# Mutations at a computed interface between an antibody Fv and a DUF6883 domain

## The target and its site

The target is a DUF6883 domain-containing protein from the bacterial family Sphingosinicellaceae; the sequence shown may be one domain of it. DUF stands for domain of unknown function.

Target sequence: MVPDAKVRDYLLNPDNLQNGGKAGLFASFGFAAAEWSVLAAALSRHVIDNEVVAETISAHGTKYVVRCNLMSPDGRNPCMTSVWIVDVGGSIYRLVTAF

The binder is an antibody Fv, a heavy-chain and a light-chain variable domain, numbered sequentially along each chain.

Starting design: VH: EVQLVQSGAEVKKPGESLRISCKGSGYSVTDYFIEWVRQMPGKGLEWMGDIDFDISKATYSPSFQGHVTISADKSISTAYLQWSSLKASDTAMYYCAREYAMISNLFDYWGQGTLVTVSS VL: DIVMTQTPLSLPVTPGEPASISCKSSQSLYYSNSGKDMLTWYLQKPGQSPQLLIYWASNRYSGVPDRFSGSGSGTDFTLKISRVEAEDVGVYYCQNQLLFPPTFGQGTKLEIK

In silico complex, binder last:
């Protein structure tokens, strides 16, 4: 699933110097830090509604790359990439990153 | 630009402890895994293990399980490789590398290496 | 563990001529779920850390010159350099990208003769 902290404290946090400008990117499509759950829901839909375009095995589990359209508040629904992992011994998609 | 900067060369005696570091910059460290690779003098590359910065979970090659500890401090974008008791056979070059976010087991950026020499 | 076997281990080459390096895996590296052969090539130039050249057997990494090409499938893979340049010297490694643990070939040292 999409961890609250990854969305709130990382992806949408403009003060997180490690997010590589992702907060600005998502904000440009209408995602707001105060309403971080909107992005969390959009990312959860992204993995369900879109195609897996790559699948690879890692020591931690199987990675899945998903594209394209992320439903955005401004309605532009940009073609975004989300990366997910199913941990070894697990069955749940955990968000690795999006961009 | 993406960079992985490792700590400096070490000269140690058998039985001593050691922790070496790998600091990432120019990218989102929680999006990536950091790998550790050993190269013994005049030999090839051996994958030792990695760490998922996001959840601080390390995974080890069976050959290195129990011999080293891999950890991270994501507040300073740094991964660590650590021995509690060095052996002469631990003399090697140690690289950190970044696993590409979208493709597992693809190491797209490498640190400069840390030479560890263990001798009596 | 998947054993990766490279040949030759030493490859002296005249500048401007082609070079070819073979890599064989003890198990198929084909991953049917992705339709890809999970084989990676690296170059370690003298005194440097490894650098990524080819992934998925045949895909050149960004910035890698066109003279490098990868081919093969299943258990048999080849890296070719169409015209060797002085900057291409070093040790070439293939890597199992498919299964845990990721394993490397022994290396092929390319030298100018």
């Amino acid at each position: 699933m999409v961890p609250d902290a990854k969305v709130r404290d990382y992806l949408l946090n403009p003060d997180n110097l490690q997010n590589g400008g992702k907060a600005g990117l998502f904000a440009s499509f209408g995602f707001a830090a105060a309403e971080w759950s909107v992005l969390a829901a959009a990312l959860s839909r992204h993995v369900i509604d879109n195609e897996v375009v790559a699948e690879t095995i890692s020591a931690h589990g199987t990675k899945y790359v998903v594209r394209c359209n992320l439903m955005s508040p401004d309605g532009r629904n940009p073609c975004m990439t989300s990366v997910w992992i199913v941990d070894v011994g697990g069955s749940i998609y955990r968000l690795v990153t999006a961009f | 630009e993406v960079q992985l900067v490792q700590s400096g060369a070490e000269v140690k005696k058998p039985g001593e402890s050691l922790r070496i570091s790998c600091k990432g910059s120019g990218y989102s460290v929680t999006d990536y895994f950091i790998e550790w690779v050993r190269q013994m003098p005049g030999k090839g590359l051996e994958w030792m293990g990695d760490i998922d910065f996001d959840i601080s979970k390390a995974t080890y090659s069976p050959s290195f399980q129990g011999h080293v500890t891999i950890s991270a401090d994501k507040s300073i974008s740094t991964a660590y490789l650590q021995w509690s008791s060095l052996k002469a056979s631990d003399t090697a070059m140690y690289y950190c590398a970044r696993e590409y976010a979208m493709i597992s087991n693809l190491f797209d950026y490498w640190g400069q290496g840390t030479l560890v020499t263990v001798s009596s | 563990d998947i054993v990766m076997t490279q040949t030759p281990l030493s490859l002296p080459v005249t500048p401007g001529e082609p070079a070819s390096i073979s890599c064989k895996s003890s198990q198929s590296l084909y991953y049917s779920n992705s339709g890809k052969d999970m084989l990676t090539w690296y170059l370690q130039k003298p005194g440097q850390s490894p650098q990524l050249l080819i992934y998925w057997a045949s895909n050149r990494y960004s910035g890698v010159p066109d003279r490098f090409s990868g081919s093969g499938s299943g258990t048999d893979f080849t890296l070719k350099i169409s015209r060797v340049e002085a900057e291409d010297v070093g040790v070439y490694y293939c890597q199992n990208q498919l299964l845990f643990p990721p394993t490397f070939g022994q290396g092929t040292k390319l030298e100018i003769k």

Every structure and every outcome here is a model's estimate of the interface, not a laboratory measurement.

The site combines strand residues, including target Glu55, Lys63, Val65, Arg67, Arg94 and Phe99, with helix residues Lys6, Tyr10 and Lys22 and loop residues Gln18, Ala59 and His60. Much of it is basic. In the starting design, heavy-chain Asp31, Asp52, Asp54 and Glu99 form salt bridges with target lysines and Arg94. Heavy-chain Phe33 packs on target His60 and Lys63, while light-chain Tyr31, Asn33 and Ser34 gather around target Glu55.

Each trial is compared with the running best, which at first is the starting design.

## Trial 1: light-chain tyrosine 31 to alanine

Light-chain Tyr31, in CDR-L1, hydrogen-bonds to target Glu55 and packs on target Glu55 and Ile57. The mutation replaces it with a small nonpolar side chain.

Light-chain tyrosine 31 to alanine appears to impair binding to the target in the prediction, a plain drop, so the running best is unchanged. The model does not settle on a position for Ala31. A likely reason is that alanine has neither the ring nor the hydroxyl of tyrosine.

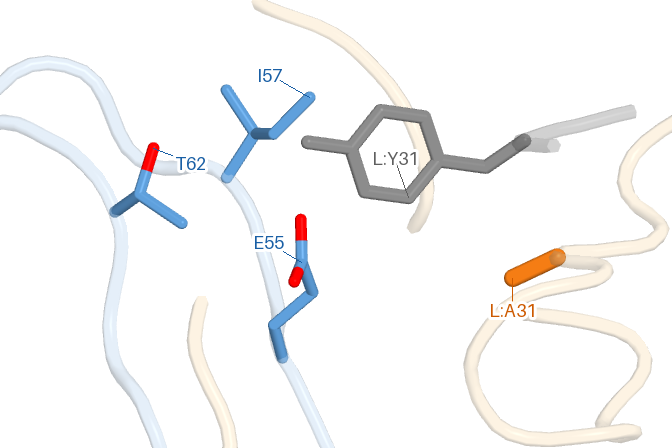
Light-chain tyrosine 31 to alanine, near target Glu55, Ile57 and Thr62; the old side chain is gray, the new one orange and the target's residues blue. The close-ups each come from a single predicted structure, whose polar contacts are dashed; a bond that most other predictions lack is treated as absent in the text.

## Trial 2: heavy-chain phenylalanine 33 to glutamine, light-chain serine 34 to valine

Heavy-chain Phe33, in CDR-H1, packs on target His60 and Lys63. Light-chain Ser34, in CDR-L1, uses its side chain to hydrogen-bond to the backbone of target Glu55.

The double variant of the binder is predicted to lose affinity, and by a large margin; the running best stands. Neither new residue is placed with confidence. Glutamine gives up an aromatic surface and valine cannot hydrogen-bond through its side chain, which may both matter, but the trial cannot separate them.

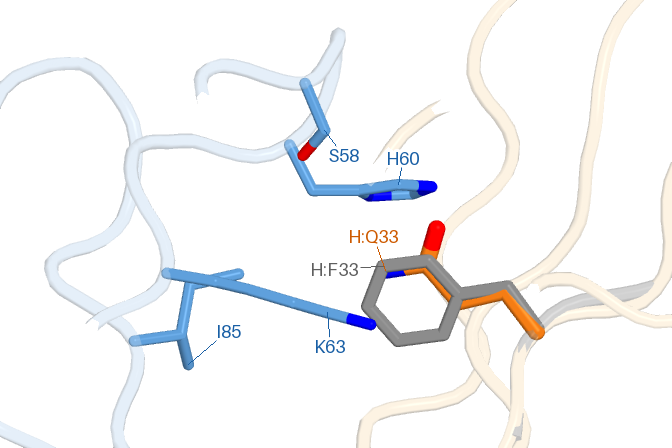
Heavy-chain phenylalanine 33 to glutamine, near target Ser58, His60, Lys63 and Ile85.

## Trial 3: light-chain leucine 98 to phenylalanine, light-chain phenylalanine 100 to tyrosine

Both positions lie in CDR-L3. Leu98 makes only slight contact with target Ile57, and Phe100 packs on target Ala59.

Per the model, the pair probably enhances recognition of the target, a plain gain, and both mutations carry forward into the new running best. Phe98 now packs on target Ile57, and Tyr100 keeps the packing on Ala59. The larger aromatic side chain at 98 plausibly helps cover nonpolar Ile57, though the credit belongs to the pair. Heavy-chain Ser28 also shifts its hydrogen bonds around target Gln18, Asn19 and Gly20.

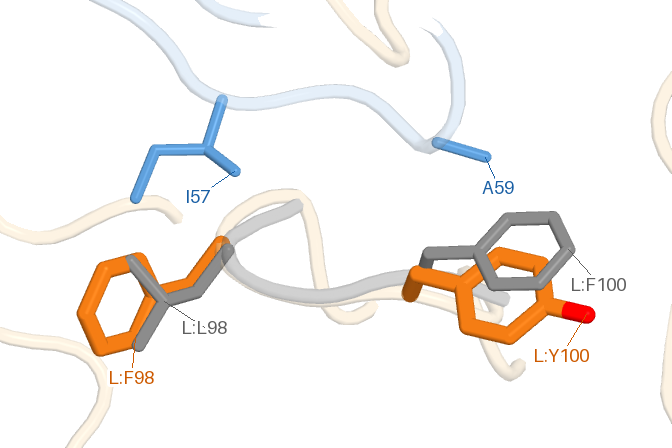
Light-chain leucine 98 to phenylalanine and phenylalanine 100 to tyrosine, near target Ile57 and Ala59.

## Trial 4: heavy-chain phenylalanine 33 to tyrosine, light-chain tyrosine 31 to tryptophan, light-chain phenylalanine 98 to isoleucine

In the running best, heavy-chain Phe33 packs on target His60, Lys63 and Ile85. Light-chain Tyr31 hydrogen-bonds to target Glu55 and packs on Glu55 and Ile57, and light-chain Phe98 packs on Ile57.

With all three mutations, target binding is predicted to be strongly diminished, and the running best holds. The model commits to no position for any of the new residues, so there are no contacts to interpret. Three changes in shape at once may be too much for this surface, but no single one can be blamed.

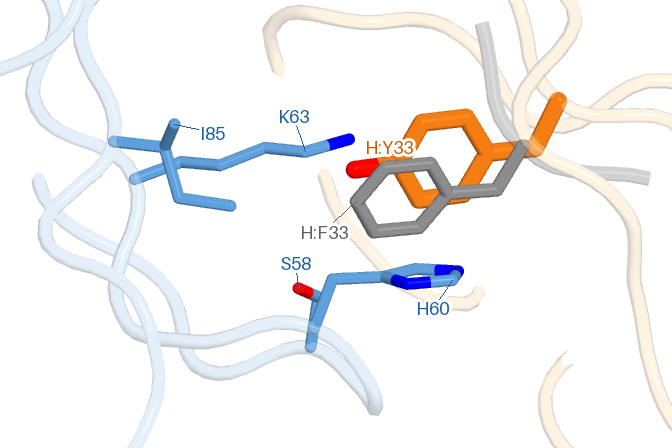
Heavy-chain phenylalanine 33 to tyrosine, near target Ser58, His60, Lys63 and Ile85.

## Trial 5: light-chain serine 34 to phenylalanine

Light-chain Ser34 hydrogen-bonds through its side chain to the backbone of target Glu55. This mutation, made alone, puts a large aromatic ring there.

If serine 34 is changed to phenylalanine, the binder is expected to bind the target worse, by a plain margin; the running best remains. Phe34 packs on target Ala54 and Glu55, but the hydrogen bond is gone and neighboring light-chain Asn33 no longer packs on Glu55. The bulk of phenylalanine probably disturbs a spot suited to a small polar residue.

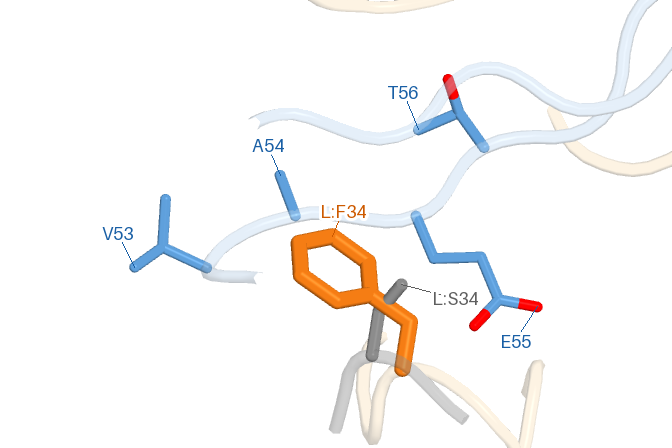
Light-chain serine 34 to phenylalanine, near target Val53, Ala54, Glu55 and Thr56.

## Trial 6: heavy-chain tyrosine 27 to tryptophan, phenylalanine 33 to leucine, lysine 57 to leucine

Heavy-chain Tyr27 only grazes target Gln18. Phe33 packs on target His60, Lys63 and Ile85, and Lys57, in CDR-H2, packs on His60.

Together these mutations appear to impair binding to the target in the model, a plain loss, and the running best is kept. Trp27 still only grazes Gln18, Leu33 retains only the packing on His60, and Leu57 has little contact with it. Leucine's smaller, non-aromatic side chain may explain the reduced contact at 33, but the outcome belongs to the trio.

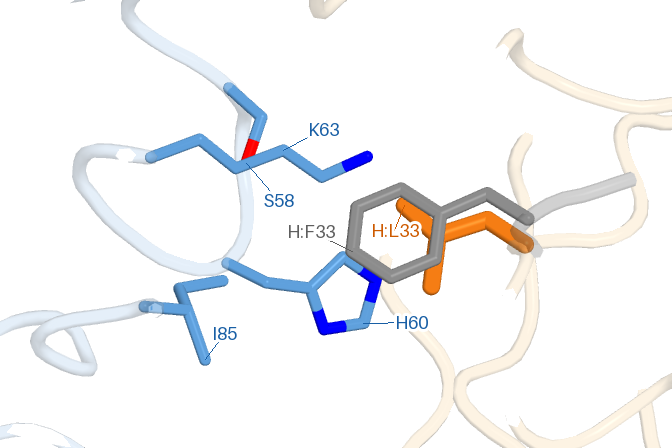
Heavy-chain phenylalanine 33 to leucine, near target Ser58, His60, Lys63 and Ile85.

## Trial 7: heavy-chain aspartate 31 to tryptophan, alanine 58 to histidine, methionine 102 to lysine

Heavy-chain Asp31 forms a salt bridge with target Lys22, hydrogen-bonds to Tyr10 and Thr97, and packs on both. Ala58 lies at the edge of His60. Met102, in CDR-H3, packs on target Val65, Val83 and Phe99.

This triple variant of the binder is predicted to lose affinity, plainly, so the running best does not move. Trp31 packs on target Ala5, Lys6 and Tyr10, His58 has no lasting contact, and Lys102 keeps Val65 and Phe99. Tryptophan cannot replace the aspartate's charge opposite Lys22, a plausible part of the loss.

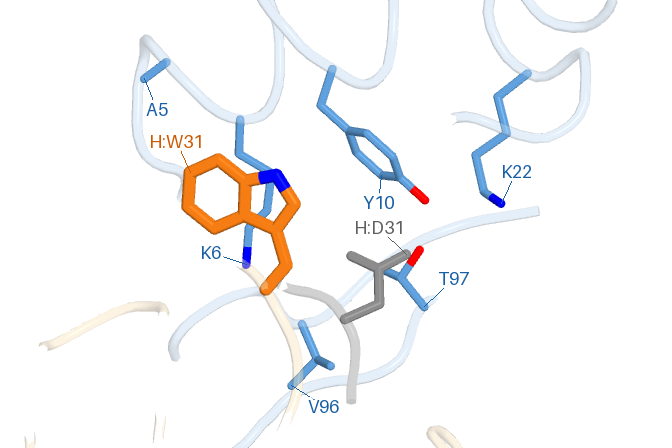
Heavy-chain aspartate 31 to tryptophan, near target Ala5, Lys6, Tyr10, Lys22, Val96 and Thr97.

## Trial 8: heavy-chain phenylalanine 33 to tyrosine, threonine 59 to serine, tyrosine 100 to glutamine

Heavy-chain Phe33 packs on target His60, Lys63 and Ile85, and Thr59 packs on Ala59 and His60. Tyr100 hydrogen-bonds to Lys63 through its own backbone.

Per the model, the three mutations together probably impair recognition of the target, a plain drop that leaves the running best in place. Tyr33 no longer packs on Ile85; Ser59 gains a hydrogen bond to His60 but gives up Ala59; Gln100 keeps the backbone bond. Tyrosine's added hydroxyl may suit the nonpolar Ile85 side less well, though the effects are not isolated.

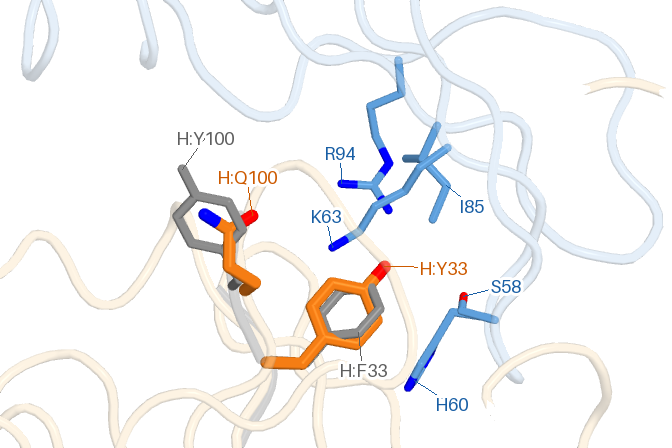
Heavy-chain phenylalanine 33 to tyrosine and tyrosine 100 to glutamine, near target Ser58, His60, Lys63, Ile85 and Arg94.

## Trial 9: heavy-chain alanine 101 to valine

Heavy-chain Ala101, in CDR-H3, hydrogen-bonds to target Lys63 through its backbone. The mutation adds a little nonpolar bulk.

With valine at 101, target binding is predicted to be enhanced, a plain gain, and Val101 enters the running best. The backbone bond to Lys63 persists. Elsewhere, heavy-chain Lys74 gains a backbone bond to target Gln18, while Ser28 loses its bonds to Tyr10 and Gln18. These contacts do not clearly explain the gain.

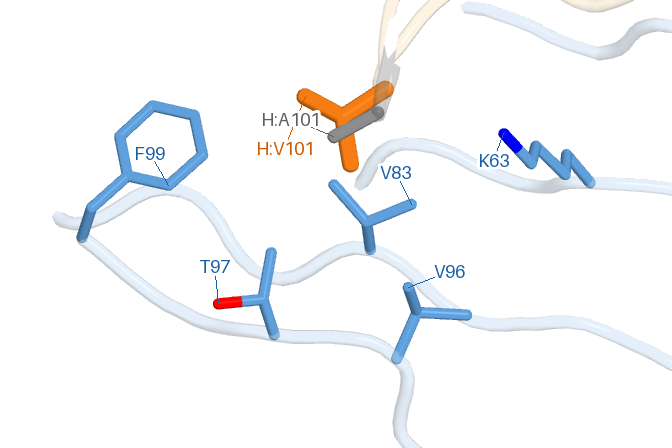
Heavy-chain alanine 101 to valine, near target Lys63, Val83, Val96, Thr97 and Phe99.

## Trial 10: heavy-chain aspartate 54 to leucine, heavy-chain valine 101 to threonine, light-chain tyrosine 31 to arginine

Heavy-chain Asp54, in CDR-H2, forms salt bridges with target Lys6 and Arg94. Val101 holds Lys63 through its backbone, and light-chain Tyr31 bonds to and packs on Glu55 while also packing on Ile57.

If all three are changed, the binder is expected to bind the target far worse; the running best survives. None of the new residues has a dependable position. Leucine has no charge to offer Lys6 and Arg94, which is one likely contributor among three.

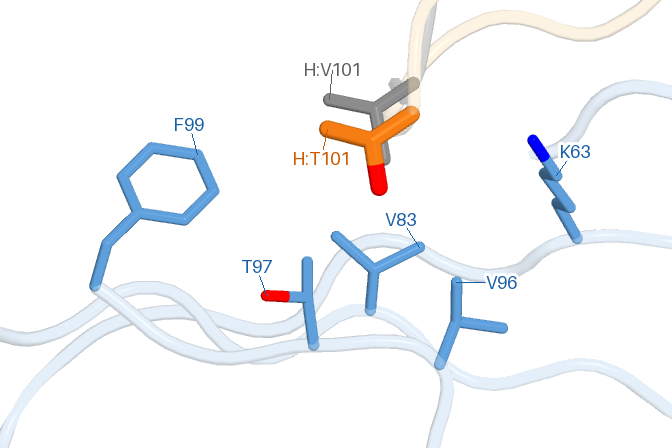
Heavy-chain valine 101 to threonine, near target Lys63, Val83, Val96, Thr97 and Phe99.

## Trial 11: heavy-chain threonine 30 to asparagine, aspartate 52 to asparagine, isoleucine 55 to asparagine

Heavy-chain Thr30 lightly touches target Tyr10 and Gln18. Asp52 forms a salt bridge with target Arg94, and Ile55 packs on the same arginine.

The asparagine trio appears to impair binding to the target severely in the prediction, and the running best is retained. Asn30 only brushes Lys6, while Asn52 and Asn55 make weak contact with Arg94. Asparagine is neutral, so losing the salt bridge at 52 probably contributes, but the three changes are not separated.

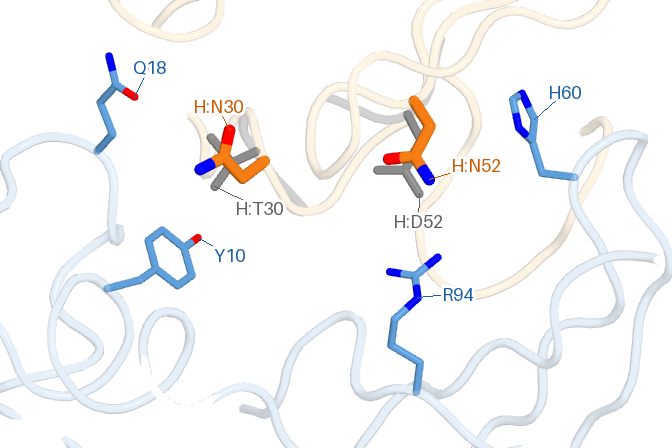
Heavy-chain threonine 30 to asparagine and aspartate 52 to asparagine, near target Tyr10, Gln18, His60 and Arg94.

## Trial 12: heavy-chain serine 28 to glycine, tyrosine 32 to histidine, methionine 102 to glutamate

Heavy-chain Ser28 now has only loose contacts around target Tyr10 and Gln18, and Tyr32 has no steady contact. Met102 packs on target Val65 and Phe99.

This triple variant of the binder is predicted to gain affinity, plainly, and all three mutations join the running best. Glu102 keeps the packing and adds a salt bridge with target Arg67, while Val101 now packs on Phe99. Opposite charges at 102 and Arg67 offer a sensible reason, although Gly28 and His32 arrive in the same step.

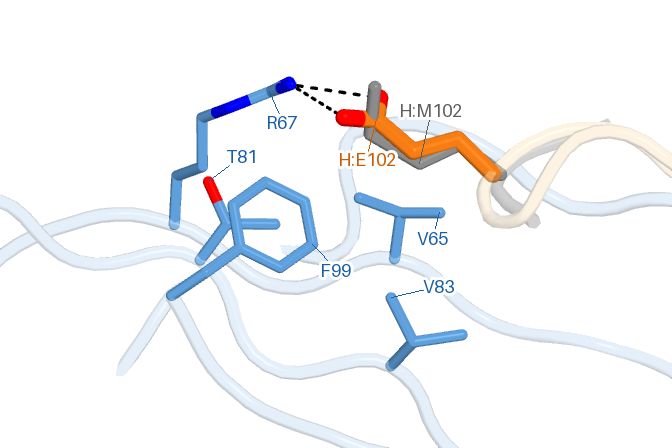
Heavy-chain methionine 102 to glutamate, near target Val65, Arg67, Thr81, Val83 and Phe99.

## Trial 13: light-chain proline 102 to leucine

Light-chain Pro102, in CDR-L3, has no steady contact with the target.

Per the model, proline 102 to leucine probably impairs recognition of the target, a plain drop, and the running best is untouched. Leu102 makes no steady contact either. Light-chain Tyr100 even gains packing on target Ser58 and a side-chain hydrogen bond to the backbone of Ala59, so the contacts do not explain the result. Losing proline's rigidity in the loop is one possibility.

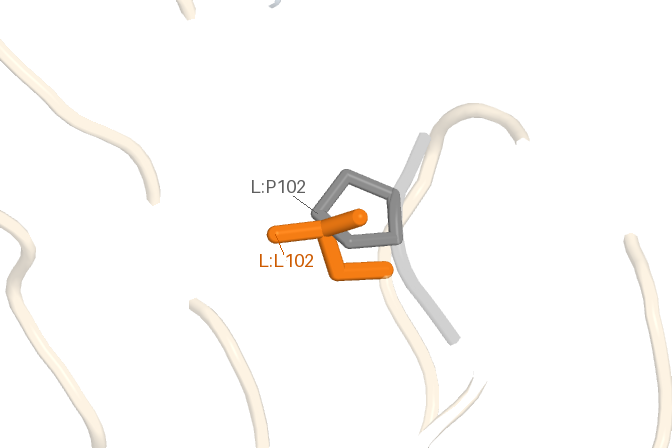
Light-chain proline 102 to leucine, with no target residue close enough to be drawn.

## Trial 14: heavy-chain valine 29 to threonine, heavy-chain serine 104 to methionine, light-chain tyrosine 100 to leucine

Heavy-chain Val29 just reaches target Gln18. Ser104, in CDR-H3, hydrogen-bonds to target Thr56 through both backbone and side chain and packs on Thr56 and Ser58. Light-chain Tyr100 packs on Ala59.

With these three mutations, target binding is predicted to be diminished, plainly, and the running best persists. Met104 packs on many more residues, from Thr56 to Ile85, but its side-chain hydrogen bond is gone, as is that of heavy-chain Asn105 to the backbone of Ile57. Leu100 still packs on Ala59. The lost polar contacts may outweigh the added packing.

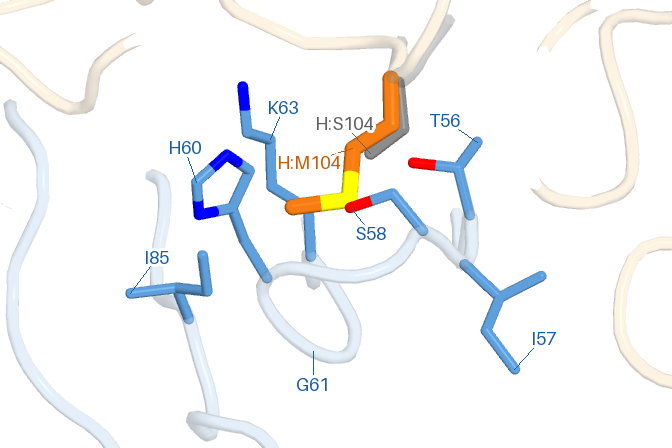
Heavy-chain serine 104 to methionine, near target Thr56, Ile57, Ser58, His60, Gly61, Lys63 and Ile85.

## Trial 15: heavy-chain lysine 57 to histidine, light-chain tyrosine 100 to serine

Heavy-chain Lys57 has only marginal contact with target His60, and light-chain Tyr100 packs on target Ala59.

If both are changed, the binder is expected to bind the target about equally well; with no gain, the running best stays as it is. His57 still only skims His60, and Ser100 still packs on Ala59. The little-changed contacts fit the neutral prediction.

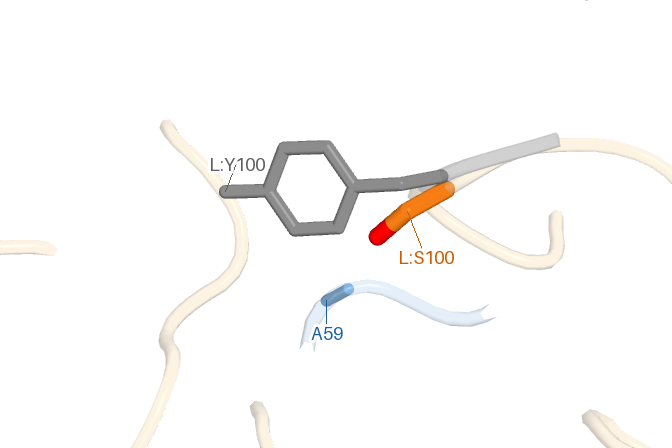
Light-chain tyrosine 100 to serine, near target Ala59.

## Trial 16: heavy-chain tyrosine 27 to methionine, glutamate 99 to tyrosine, valine 101 to leucine

Heavy-chain Tyr27 scarcely contacts target Gln18. Glu99 forms a salt bridge with target Lys63, and Val101 bonds to Lys63 through its backbone and packs on Phe99.

The three mutations together appear to impair binding to the target badly in the model, and the running best is not replaced. No new side chain has a trustworthy position. Tyrosine at 99 lacks the negative charge that faces Lys63, a probable contributor, but the trial does not isolate it.

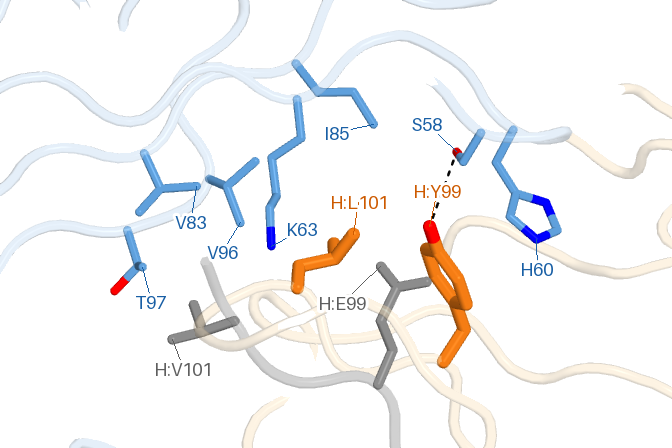
Heavy-chain glutamate 99 to tyrosine and valine 101 to leucine, near target Ser58, His60, Lys63, Val83, Ile85, Val96 and Thr97.

## The final design

The overall best is the design from Trial 12, predicted to be far better than the start. It carries heavy-chain Gly28, His32, Val101 and Glu102 and light-chain Phe98 and Tyr100. The model holds its interface with moderate confidence.

Final design: VH: EVQLVQSGAEVKKPGESLRISCKGSGYGVTDHFIEWVRQMPGKGLEWMGDIDFDISKATYSPSFQGHVTISADKSISTAYLQWSSLKASDTAMYYCAREYVEISNLFDYWGQGTLVTVSS VL: DIVMTQTPLSLPVTPGEPASISCKSSQSLYYSNSGKDMLTWYLQKPGQSPQLLIYWASNRYSGVPDRFSGSGSGTDFTLKISRVEAEDVGVYYCQNQFLYPPTFGQGTKLEIK

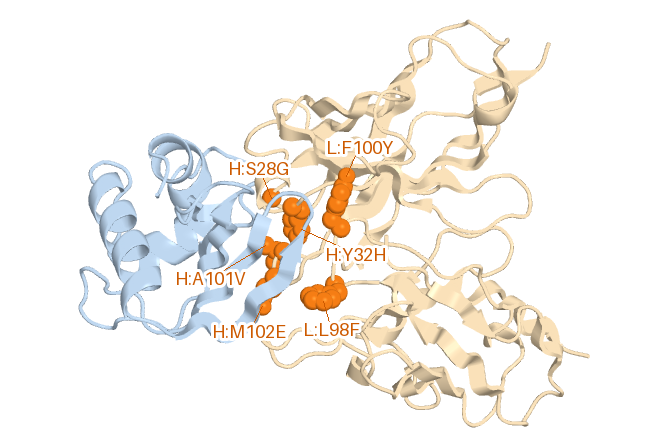
The whole final complex, with the target pale blue, the binder pale orange and the side chains that differ from the start shown as orange spheres.

## What this target wants from a binder

The predictions favor acidic heavy-chain side chains facing the target's basic patch: Asp31 toward Lys22, Asp52 and Asp54 toward Arg94, with Asp54 also reaching Lys6, and Glu99 toward Lys63. Replacing any of them coincides with a loss, though always alongside other mutations. Glu102 extends the pattern to Arg67; it arrives with two other changes, while lysine at 102 appears in a losing group.

At heavy-chain 33, phenylalanine against His60 and Ile85 is favored; glutamine, leucine and tyrosine all occur in losing combinations. At 101, valine alone improves on alanine, while threonine and leucine appear only in heavily losing groups. Ser104 is best left small and polar, since methionine's wider packing comes with a predicted loss, again in a group.

On the light chain, Tyr31 is the clearest anchor at Glu55 and Ile57, because alanine alone weakens the prediction. Position 34 favors serine over bulky phenylalanine, although serine's hydrogen bond is absent from the final interface. Phe98 and Tyr100 improve the design as a pair, yet position 100 seems tolerant, as serine there, alongside His57, leaves the prediction about level. Pro102 is worth keeping despite touching nothing.

The main things to avoid are neutralizing the acidic positions, forcing bulk into light-chain 34, and judging a mutation by how much new surface it touches.